The target is a DUF1579 domain-containing protein from Gemmatimonas phototrophica, and the sequence used may cover just one domain of it. Its site is a stretch of beta strands bordered by loops, where the starting design, a 63-residue minibinder, was placed.

Target sequence: MIATAALAVPLGGLLLGPQAYAQGAASRVSADRECVGRSAAGPTELSQYDFLVGDWDVTVTMPRSGGQPLVYQATWRNCWIANGYVLMQEWRDPYSTGIELRSFNPETRTWDGHNLYVPTPGAWYVNESVRAGDNMVVTTQSRAPDGAPIVKREIYFAIETRRFEIRTEVSLDGAITWRPGGYRLVATRRSPS

Starting design: MKFDIKEFKKEVKKEFGITLFYDDGVMFPLLYSLAYYQDNLSDEQKKRFDERIDILLEYLKNR

Structure prediction before any mutation:
Amino acid sequence: MIATAALAVPLGGLLLGPQAYAQGAASRVSADRECVGRSAAGPTELSQYDFLVGDWDVTVTMPRSGGQPLVYQATWRNCWIANGYVLMQEWRDPYSTGIELRSFNPETRTWDGHNLYVPTPGAWYVNESVRAGDNMVVTTQSRAPDGAPIVKREIYFAIETRRFEIRTEVSLDGAITWRPGGYRLVATRRSPS
Amino acid sequence: MKFDIKEFKKEVKKEFGITLFYDDGVMFPLLYSLAYYQDNLSDEQKKRFDERIDILLEYLKNR
Repeated sequence: MIATAALAVPLGGLLLGPQAYAQGAASRVSADRECVGRSAAGPTELSQYDFLVGDWDVTVTMPRSGGQPLVYQATWRNCWIANGYVLMQEWRDPYSTGIELRSFNPETRTWDGHNLYVPTPGAWYVNESVRAGDNMVVTTQSRAPDGAPIVKREIYFAIETRRFEIRTEVSLDGAITWRPGGYRLVATRRSPS
Repeated sequence: MKFDIKEFKKEVKKEFGITLFYDDGVMFPLLYSLAYYQDNLSDEQKKRFDERIDILLEYLKNR
């Protein structure tokens, strides 16, 4: 017996009567790229990233070791997929384009993140995130070329409905002490008007 | 002469004694290198390091 697993693909732009279409629903659906809502059946912790859903205009500031900081713009879209259990980001800046998938693990009570940025080597990288007070903290494990461990964390803070910030810290001693490092950003929600 | 990331990293290593991190895609070599090596660079070296990173960033923007 052959097991058949055919799932109906979610339909965007469903053809409705002229009244539904005339209310602009079809136009908004076409612009939204078929996002779904967060699962109501999932762990309550899925709501920890609700603030991130939607489209953001981002200003990134990258400090320089001796000169003026590098400042550039990016766009960032976050959208629930996979029946509302996975938060997918799409990121674009002048240097790269990429995606990240975030899913909550109820056993560890942490988010698992997987990202890929192109056209650079195309390797998938992993991170872990947790809620910390009013903040989200994303942690990435890495290594120096000599094999020494480096831990990076990105702290999402000052989170408001239409704005949040990220700062970055690094640890060179196994997350015992932290120093400022890397970029920071301000994200402003793109207006629907 | 075409930009070659392996040769670029060799030049940075020769000039600064630094092995750049290039495992995390576009932005992370600068992040890790600054955090990892910043205490080891003189003020003059920091300026020249920023100039080298600008070359990498221009390559990444135009590839």

The binder's second helix lay against the strands, the loop before it reached the target's Pro145, and its third helix ran past the target's Arg64, Ser65 and Tyr95. All structures and binding outcomes here were estimated by computation, and none has been measured.

## Candidate 1: F21D+G25N+A35K

When F21D+G25N+A35K was introduced into the starting design, predicted binding declined. The binder's Phe21, in the loop before the second helix, had rested against the target's Arg143, Ala144, Pro145 and Ile150, whereas aspartate found no lasting partner. Asn25, in the same loop, gained contact with the target's Tyr117, but Lys35 in the helix lost alanine's contact with the target's Val170. The binder also moved, losing the salt bridge from its Asp39 to the target's Arg179. Putting charges at nonpolar contacts may have hurt, though no single change could be blamed. The changes were dropped.

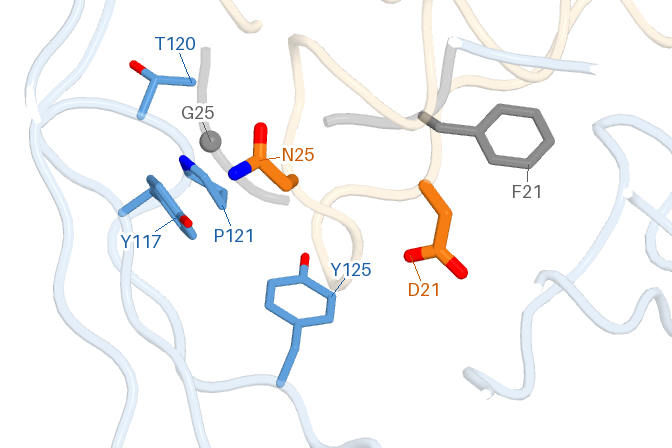
F21D and G25N near the target's Tyr117, Thr120, Pro121 and Tyr125, with the old binder laid onto the new pose, old side chains gray, new ones orange and target residues blue. These views use one predicted model apiece and draw its polar contacts as dashes; the discussion ignores those that don't recur across predictions.

## Candidate 2: Y36L

With Y36L in place, the binder was predicted to bind as before. Its Tyr36, in the second helix, had lain against the target's Ala144, Ile150 and Leu172 and hydrogen-bonded to Asp146. Leucine, shorter and without a hydroxyl, only grazed Ile150 and Leu172. As the binder resettled, its Leu34 reached the target's Met62, which may have offset the loss. The hydrogen bond appeared dispensable, but the change was not kept.

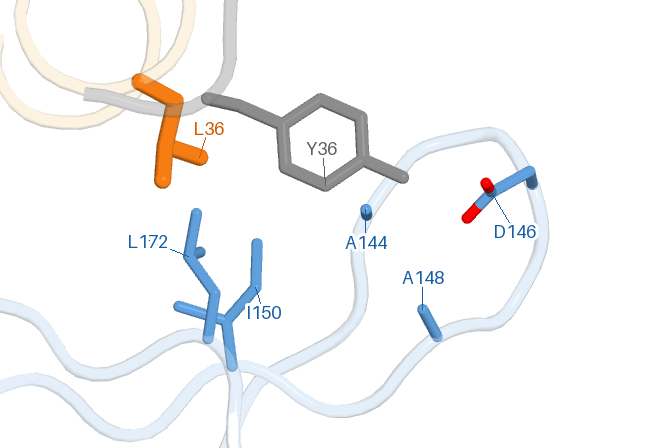
Y36L beside the target's Ala144, Asp146, Ile150 and Leu172.

## Candidate 3: A35K

The A35K variant was modelled to engage the target about as strongly as the starting design did. The binder's Ala35 had touched the target's Val170, while the long, flexible lysine merely brushed Pro63 and Gly182 in a shifted pose. This tolerance suggested that the decline in candidate 1 came from the loop changes or from the combination. The starting design remained the best so far.

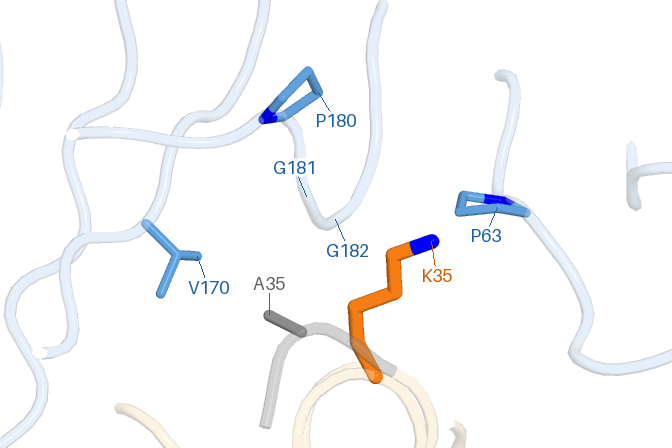
A35K with the target's Pro63, Val170, Gly181 and Gly182.

## Candidate 4: L31F+Y32F

By prediction, L31F+Y32F made little difference to binding. In the binder's second helix, Phe31 kept leucine's contacts with the target's Gly182 and Tyr183, and its larger ring added Met62 and Tyr72. Next to it, Phe32 kept tyrosine's contact with the target's Lys152 but lost Ser142 and Ile150. The binder shifted, and its Tyr36 no longer hydrogen-bonded to the target's Asp146. Gains and losses may have cancelled, and the pair was set aside.

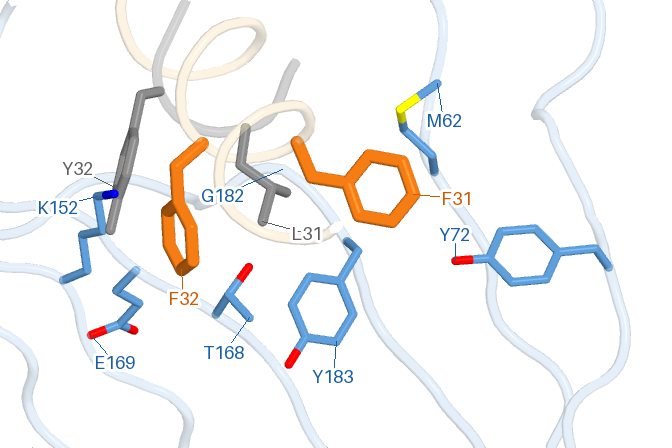
L31F and Y32F among the target's Met62, Tyr72, Lys152, Gly182 and Tyr183.

## Candidate 5: Y22F+F28L+L57H

Compared with the starting design, the Y22F+F28L+L57H variant ranked lower for predicted binding. The binder's loop residue 22 went from no stable contact to skimming the target's Pro121 and Tyr125. Residue 28, in the second helix, exchanged a faint contact with the target's Lys152 for one with Tyr72. In the third helix, His57 kept leucine's contact with the target's Tyr95, added a hydrogen bond to it and reached Leu70.

These local contacts did not explain the decline. The cost may have lain in the binder's repositioning, which separated its Phe21, Ala35 and Lys46 from the target's Ala144, Val170 and Ser65, respectively. None of the changes was kept.

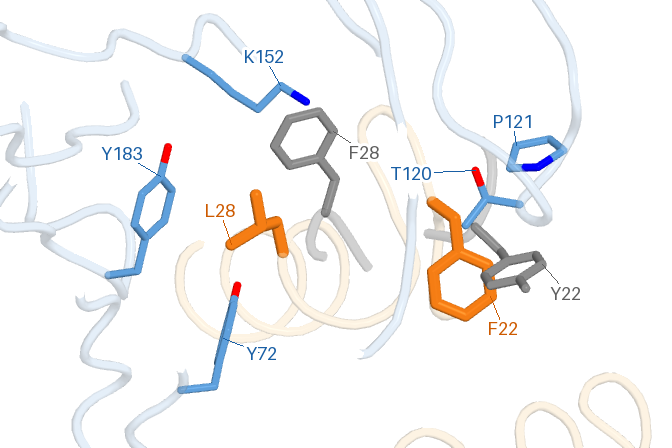
F28L and Y22F near the target's Tyr72, Pro121, Lys152 and Tyr183.

## Candidate 6: F21W

F21W left predicted binding essentially unchanged. Like phenylalanine, tryptophan in this binder loop covered the target's Ala144, Pro145 and Ile150, although it lost Arg143. The bigger ring found no new partner, so the patch seemed to offer little reward for extra bulk. Phe21 stayed.

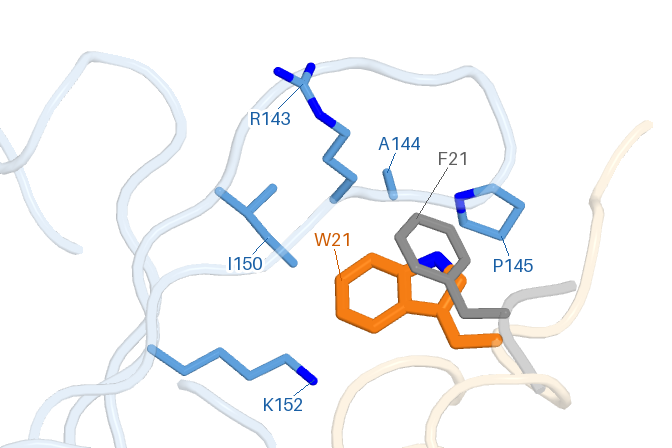
F21W against the target's Arg143, Ala144, Pro145 and Ile150.

## Candidate 7: Y32F+D50W

When Y32F+D50W was introduced, predicted binding improved. The binder's Asp50, in the third helix, had hydrogen-bonded along the target loop from Arg64 to Gly67. Tryptophan kept a bond to the Ser65 backbone and lay against Met62 and Arg64. Phe32 again retained only the target's Lys152 from tyrosine's contacts. In the new pose, the binder's Val26, Phe28 and Leu34 met the target's Tyr117, Trp91 and Met62, respectively.

Tryptophan can cover nonpolar surface while donating a hydrogen bond, and it may have avoided the cost of stripping water from an aspartate. Neither change was tried alone, however, so the credit belonged to the pair. This became the best design so far.

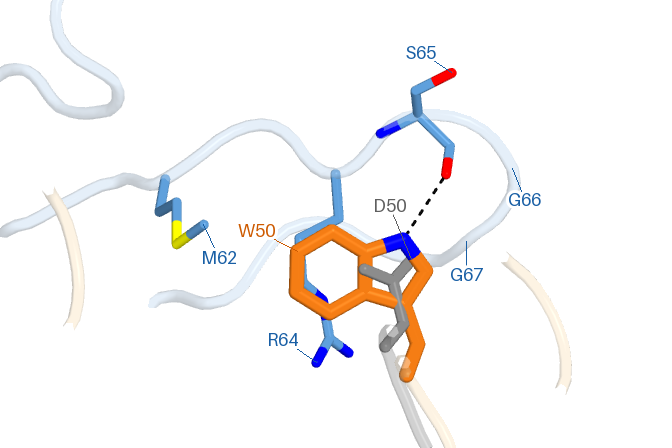
D50W at the target's Met62, Arg64, Ser65, Gly66 and Gly67.

## Candidate 8: P29D+L31F+Y36L

Once P29D+L31F+Y36L was added to the second helix, the binder was predicted to bind more tightly. Its Pro29 had only grazed the target's Lys152, whereas the negatively charged Asp29 formed a salt bridge with it. Phe31 extended leucine's contacts with the target's Met62 and Tyr183 to Leu70, Tyr72 and Gly182. Leu36 held on to the target's Leu172 and traded Ile150 for Val170.

L31F and Y36L had each appeared in a neutral candidate, which hinted at the salt bridge as the source of the gain, although the background now differed. All three changes were carried forward.

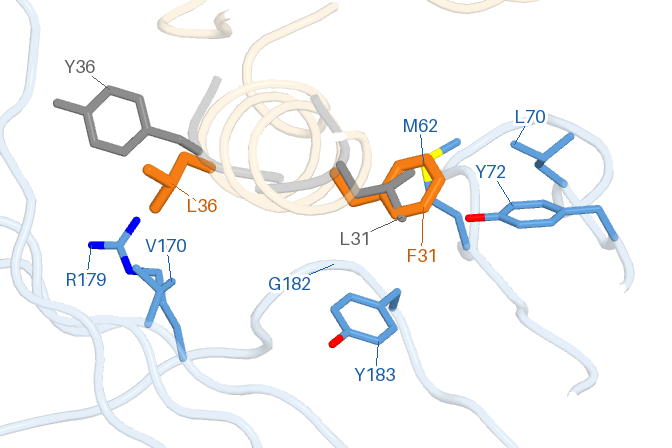
L31F and Y36L with the target's Met62, Leu70, Tyr72, Val170 and Tyr183.

## Candidate 9: L34W

The L34W variant was predicted to engage the target less strongly than the best design so far. At this second-helix position, tryptophan touched only the target's Met62, just as leucine had. The binder's Asp23 gained polar bonds to the target's Ser142 and Lys152, but its Val26 left Tyr125, its Phe32 left Tyr183, and its Gln38 lost a hydrogen bond to the Ser65 backbone. The bulky ring probably disturbed how the helix sat, and Leu34 was retained.

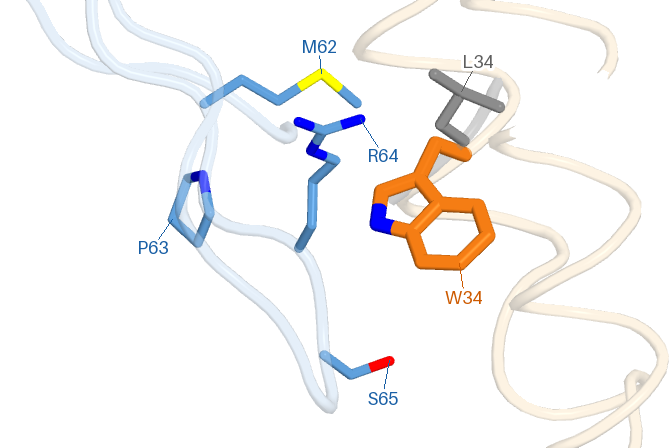
L34W next to the target's Met62, Pro63, Arg64 and Ser65.

## Candidate 10: D29Q

D29Q came out as a loss for predicted binding. The binder's Asp29 had paired with the target's Lys152, and uncharged glutamine made only slight contact with it. The binder's Phe32 and Gln38 also lost touch with the target's Tyr183 and Ser65, despite some new contacts from the loop residues Phe21 and Tyr22. This single change supported the inference that a negative charge here helped anchor the helix. Asp29 stayed.

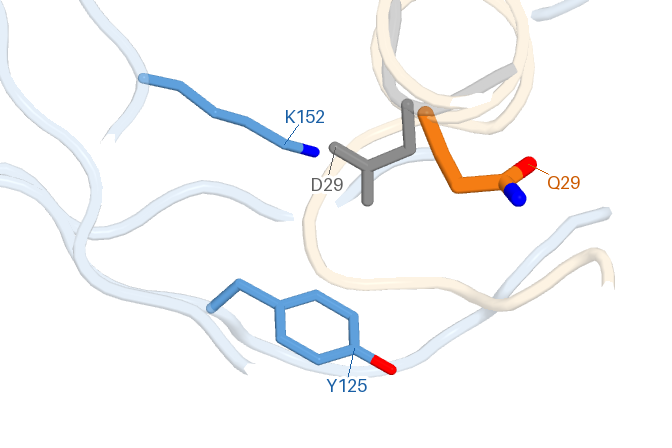
D29Q near the target's Tyr125 and Lys152.

## Candidate 11: F28I+F32E+K46Y

Set against the best design so far, the F28I+F32E+K46Y variant ranked far lower for predicted binding. The binder's Phe32 had by then settled among the target's Lys152, Thr168, Val170, Gly181 and Tyr183. Glutamate kept only Lys152 and added a hydrogen bond to the Gly182 backbone. Ile28 held the target's Tyr183 but lost phenylalanine's contact with Trp91. In the third helix, Tyr46 still touched the target's Ser65 without lysine's hydrogen bond, and Trp50 lost its own bond to that residue's backbone.

Removing two rings and putting a charge in a largely nonpolar spot plausibly cost much, though the effects could not be separated. All three changes were discarded.

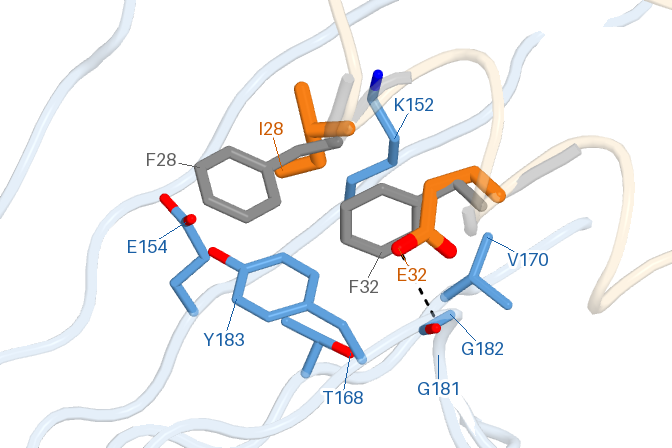
F32E and F28I with the target's Lys152, Thr168, Val170, Gly182 and Tyr183.

## Candidate 12: F31M

F31M left modelled binding about where it was. The binder's Met31 kept the ring's contacts with the target's Met62, Tyr72 and Tyr183 but lost Leu70 and Gly182, while its Met27 gained Tyr72. The position seemed to need a sizeable nonpolar side chain, not necessarily an aromatic one. Phe31 was retained.

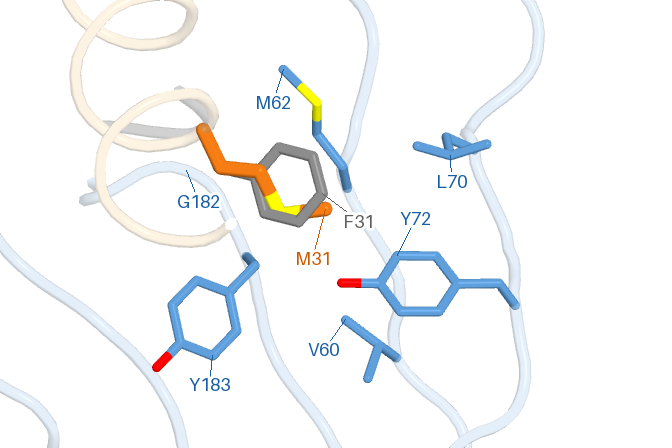
F31M among the target's Met62, Leu70, Tyr72, Gly182 and Tyr183.

## Candidate 13: M27V

When M27V was introduced, predicted binding improved. Both side chains, early in the binder's second helix, rested against the target's Tyr95, so the contacts did not explain the gain. One possibility is that the compact valine gave up less freedom of movement on binding than methionine. This became the best design so far.

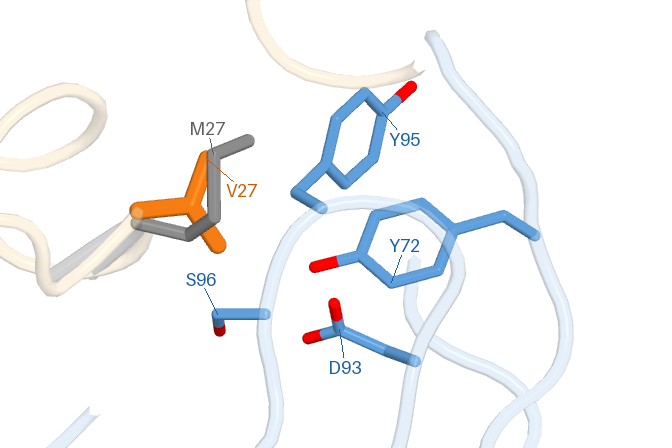
M27V beside the target's Tyr72, Asp93, Tyr95 and Ser96.

## Candidate 14: F21V

With F21V in place, the binder was expected to bind much as before. Its Phe21 had touched the target's Pro145 and Ile150, and the smaller valine reached only Pro145. Together with F21W, this suggested that the loop position accepted nonpolar side chains of quite different sizes. The change was not kept.

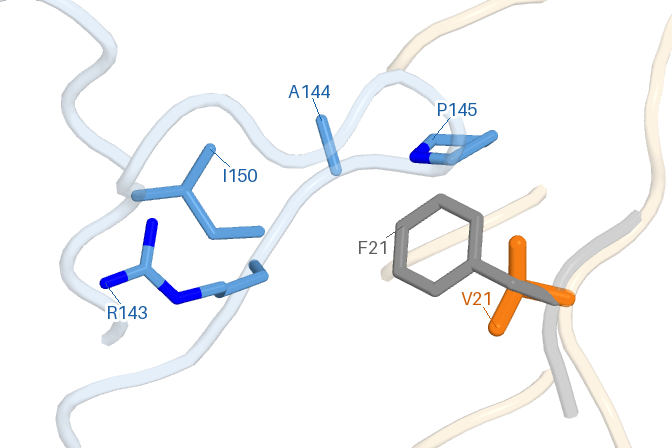
F21V facing the target's Ala144, Pro145 and Ile150.

## Candidate 15: W50Y+R63V

The W50Y+R63V variant was predicted to engage the target far less strongly than the best design so far. The binder's Tyr50 kept tryptophan's contacts with the target's Arg64 and Ser65 backbone, and added a hydrogen bond to the Gly66 backbone. At the binder's C-terminus, Val63 still touched the target's Pro119 but could not make arginine's hydrogen bond to Thr120. The binder's Gln38 and Lys46 also lost contacts with the target's Ser65. A looser hold on both target loops may explain the drop, but neither change was isolated. Both were dropped.

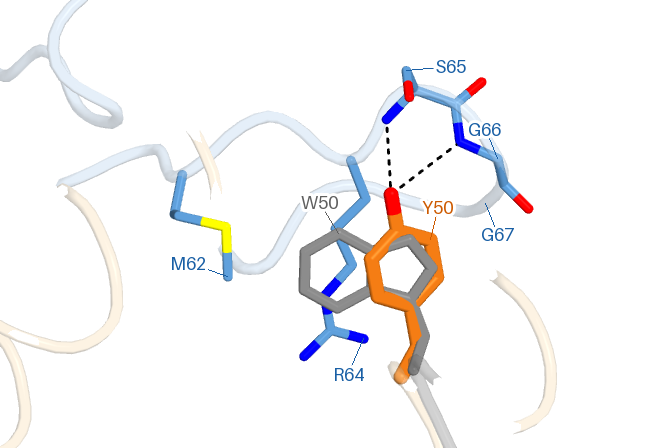
W50Y at the target's Arg64, Ser65, Gly66 and Gly67.

## The final design and what the target favors

The best design overall was candidate 13, carrying M27V+P29D+L31F+Y32F+Y36L+D50W. Its predicted binding was far better than that of the starting design, and its interface was modelled with confidence.

Final design: MKFDIKEFKKEVKKEFGITLFYDDGVVFDLFFSLALYQDNLSDEQKKRFWERIDILLEYLKNR

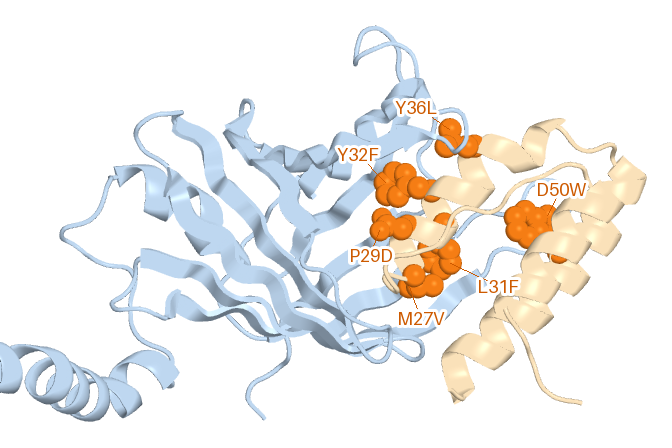
The whole final complex, with the target pale blue, the binder pale orange and side chains that differ from the start as orange spheres.

The predictions favored a mostly nonpolar second helix lying across the target's strands. The binder's Phe28 met Trp91 and Tyr183, its Phe32 sat between Lys152, Val170 and Tyr183, and either phenylalanine or methionine at 31 covered Met62 and Tyr72. Leucines served at 34 and 36. The clearest single-position preferences were for negatively charged aspartate at 29, facing the target's Lys152, and compact valine at 27, against its Tyr95. Position 21 tolerated a range of nonpolar sizes.

Around the edge, the favored design held the target's Arg64 and Ser65 through Gln38, Lys46, Trp50 and Asp54, and its Thr120 through Arg63, although none of these was tested alone. The predictions argued against tryptophan at 34 and against neutralizing Asp29. They argued most strongly against the combinations that replaced the rings at 28 and 32 along with Lys46, or Trp50 along with Arg63, both of which also cost hydrogen bonds to the target's Ser65.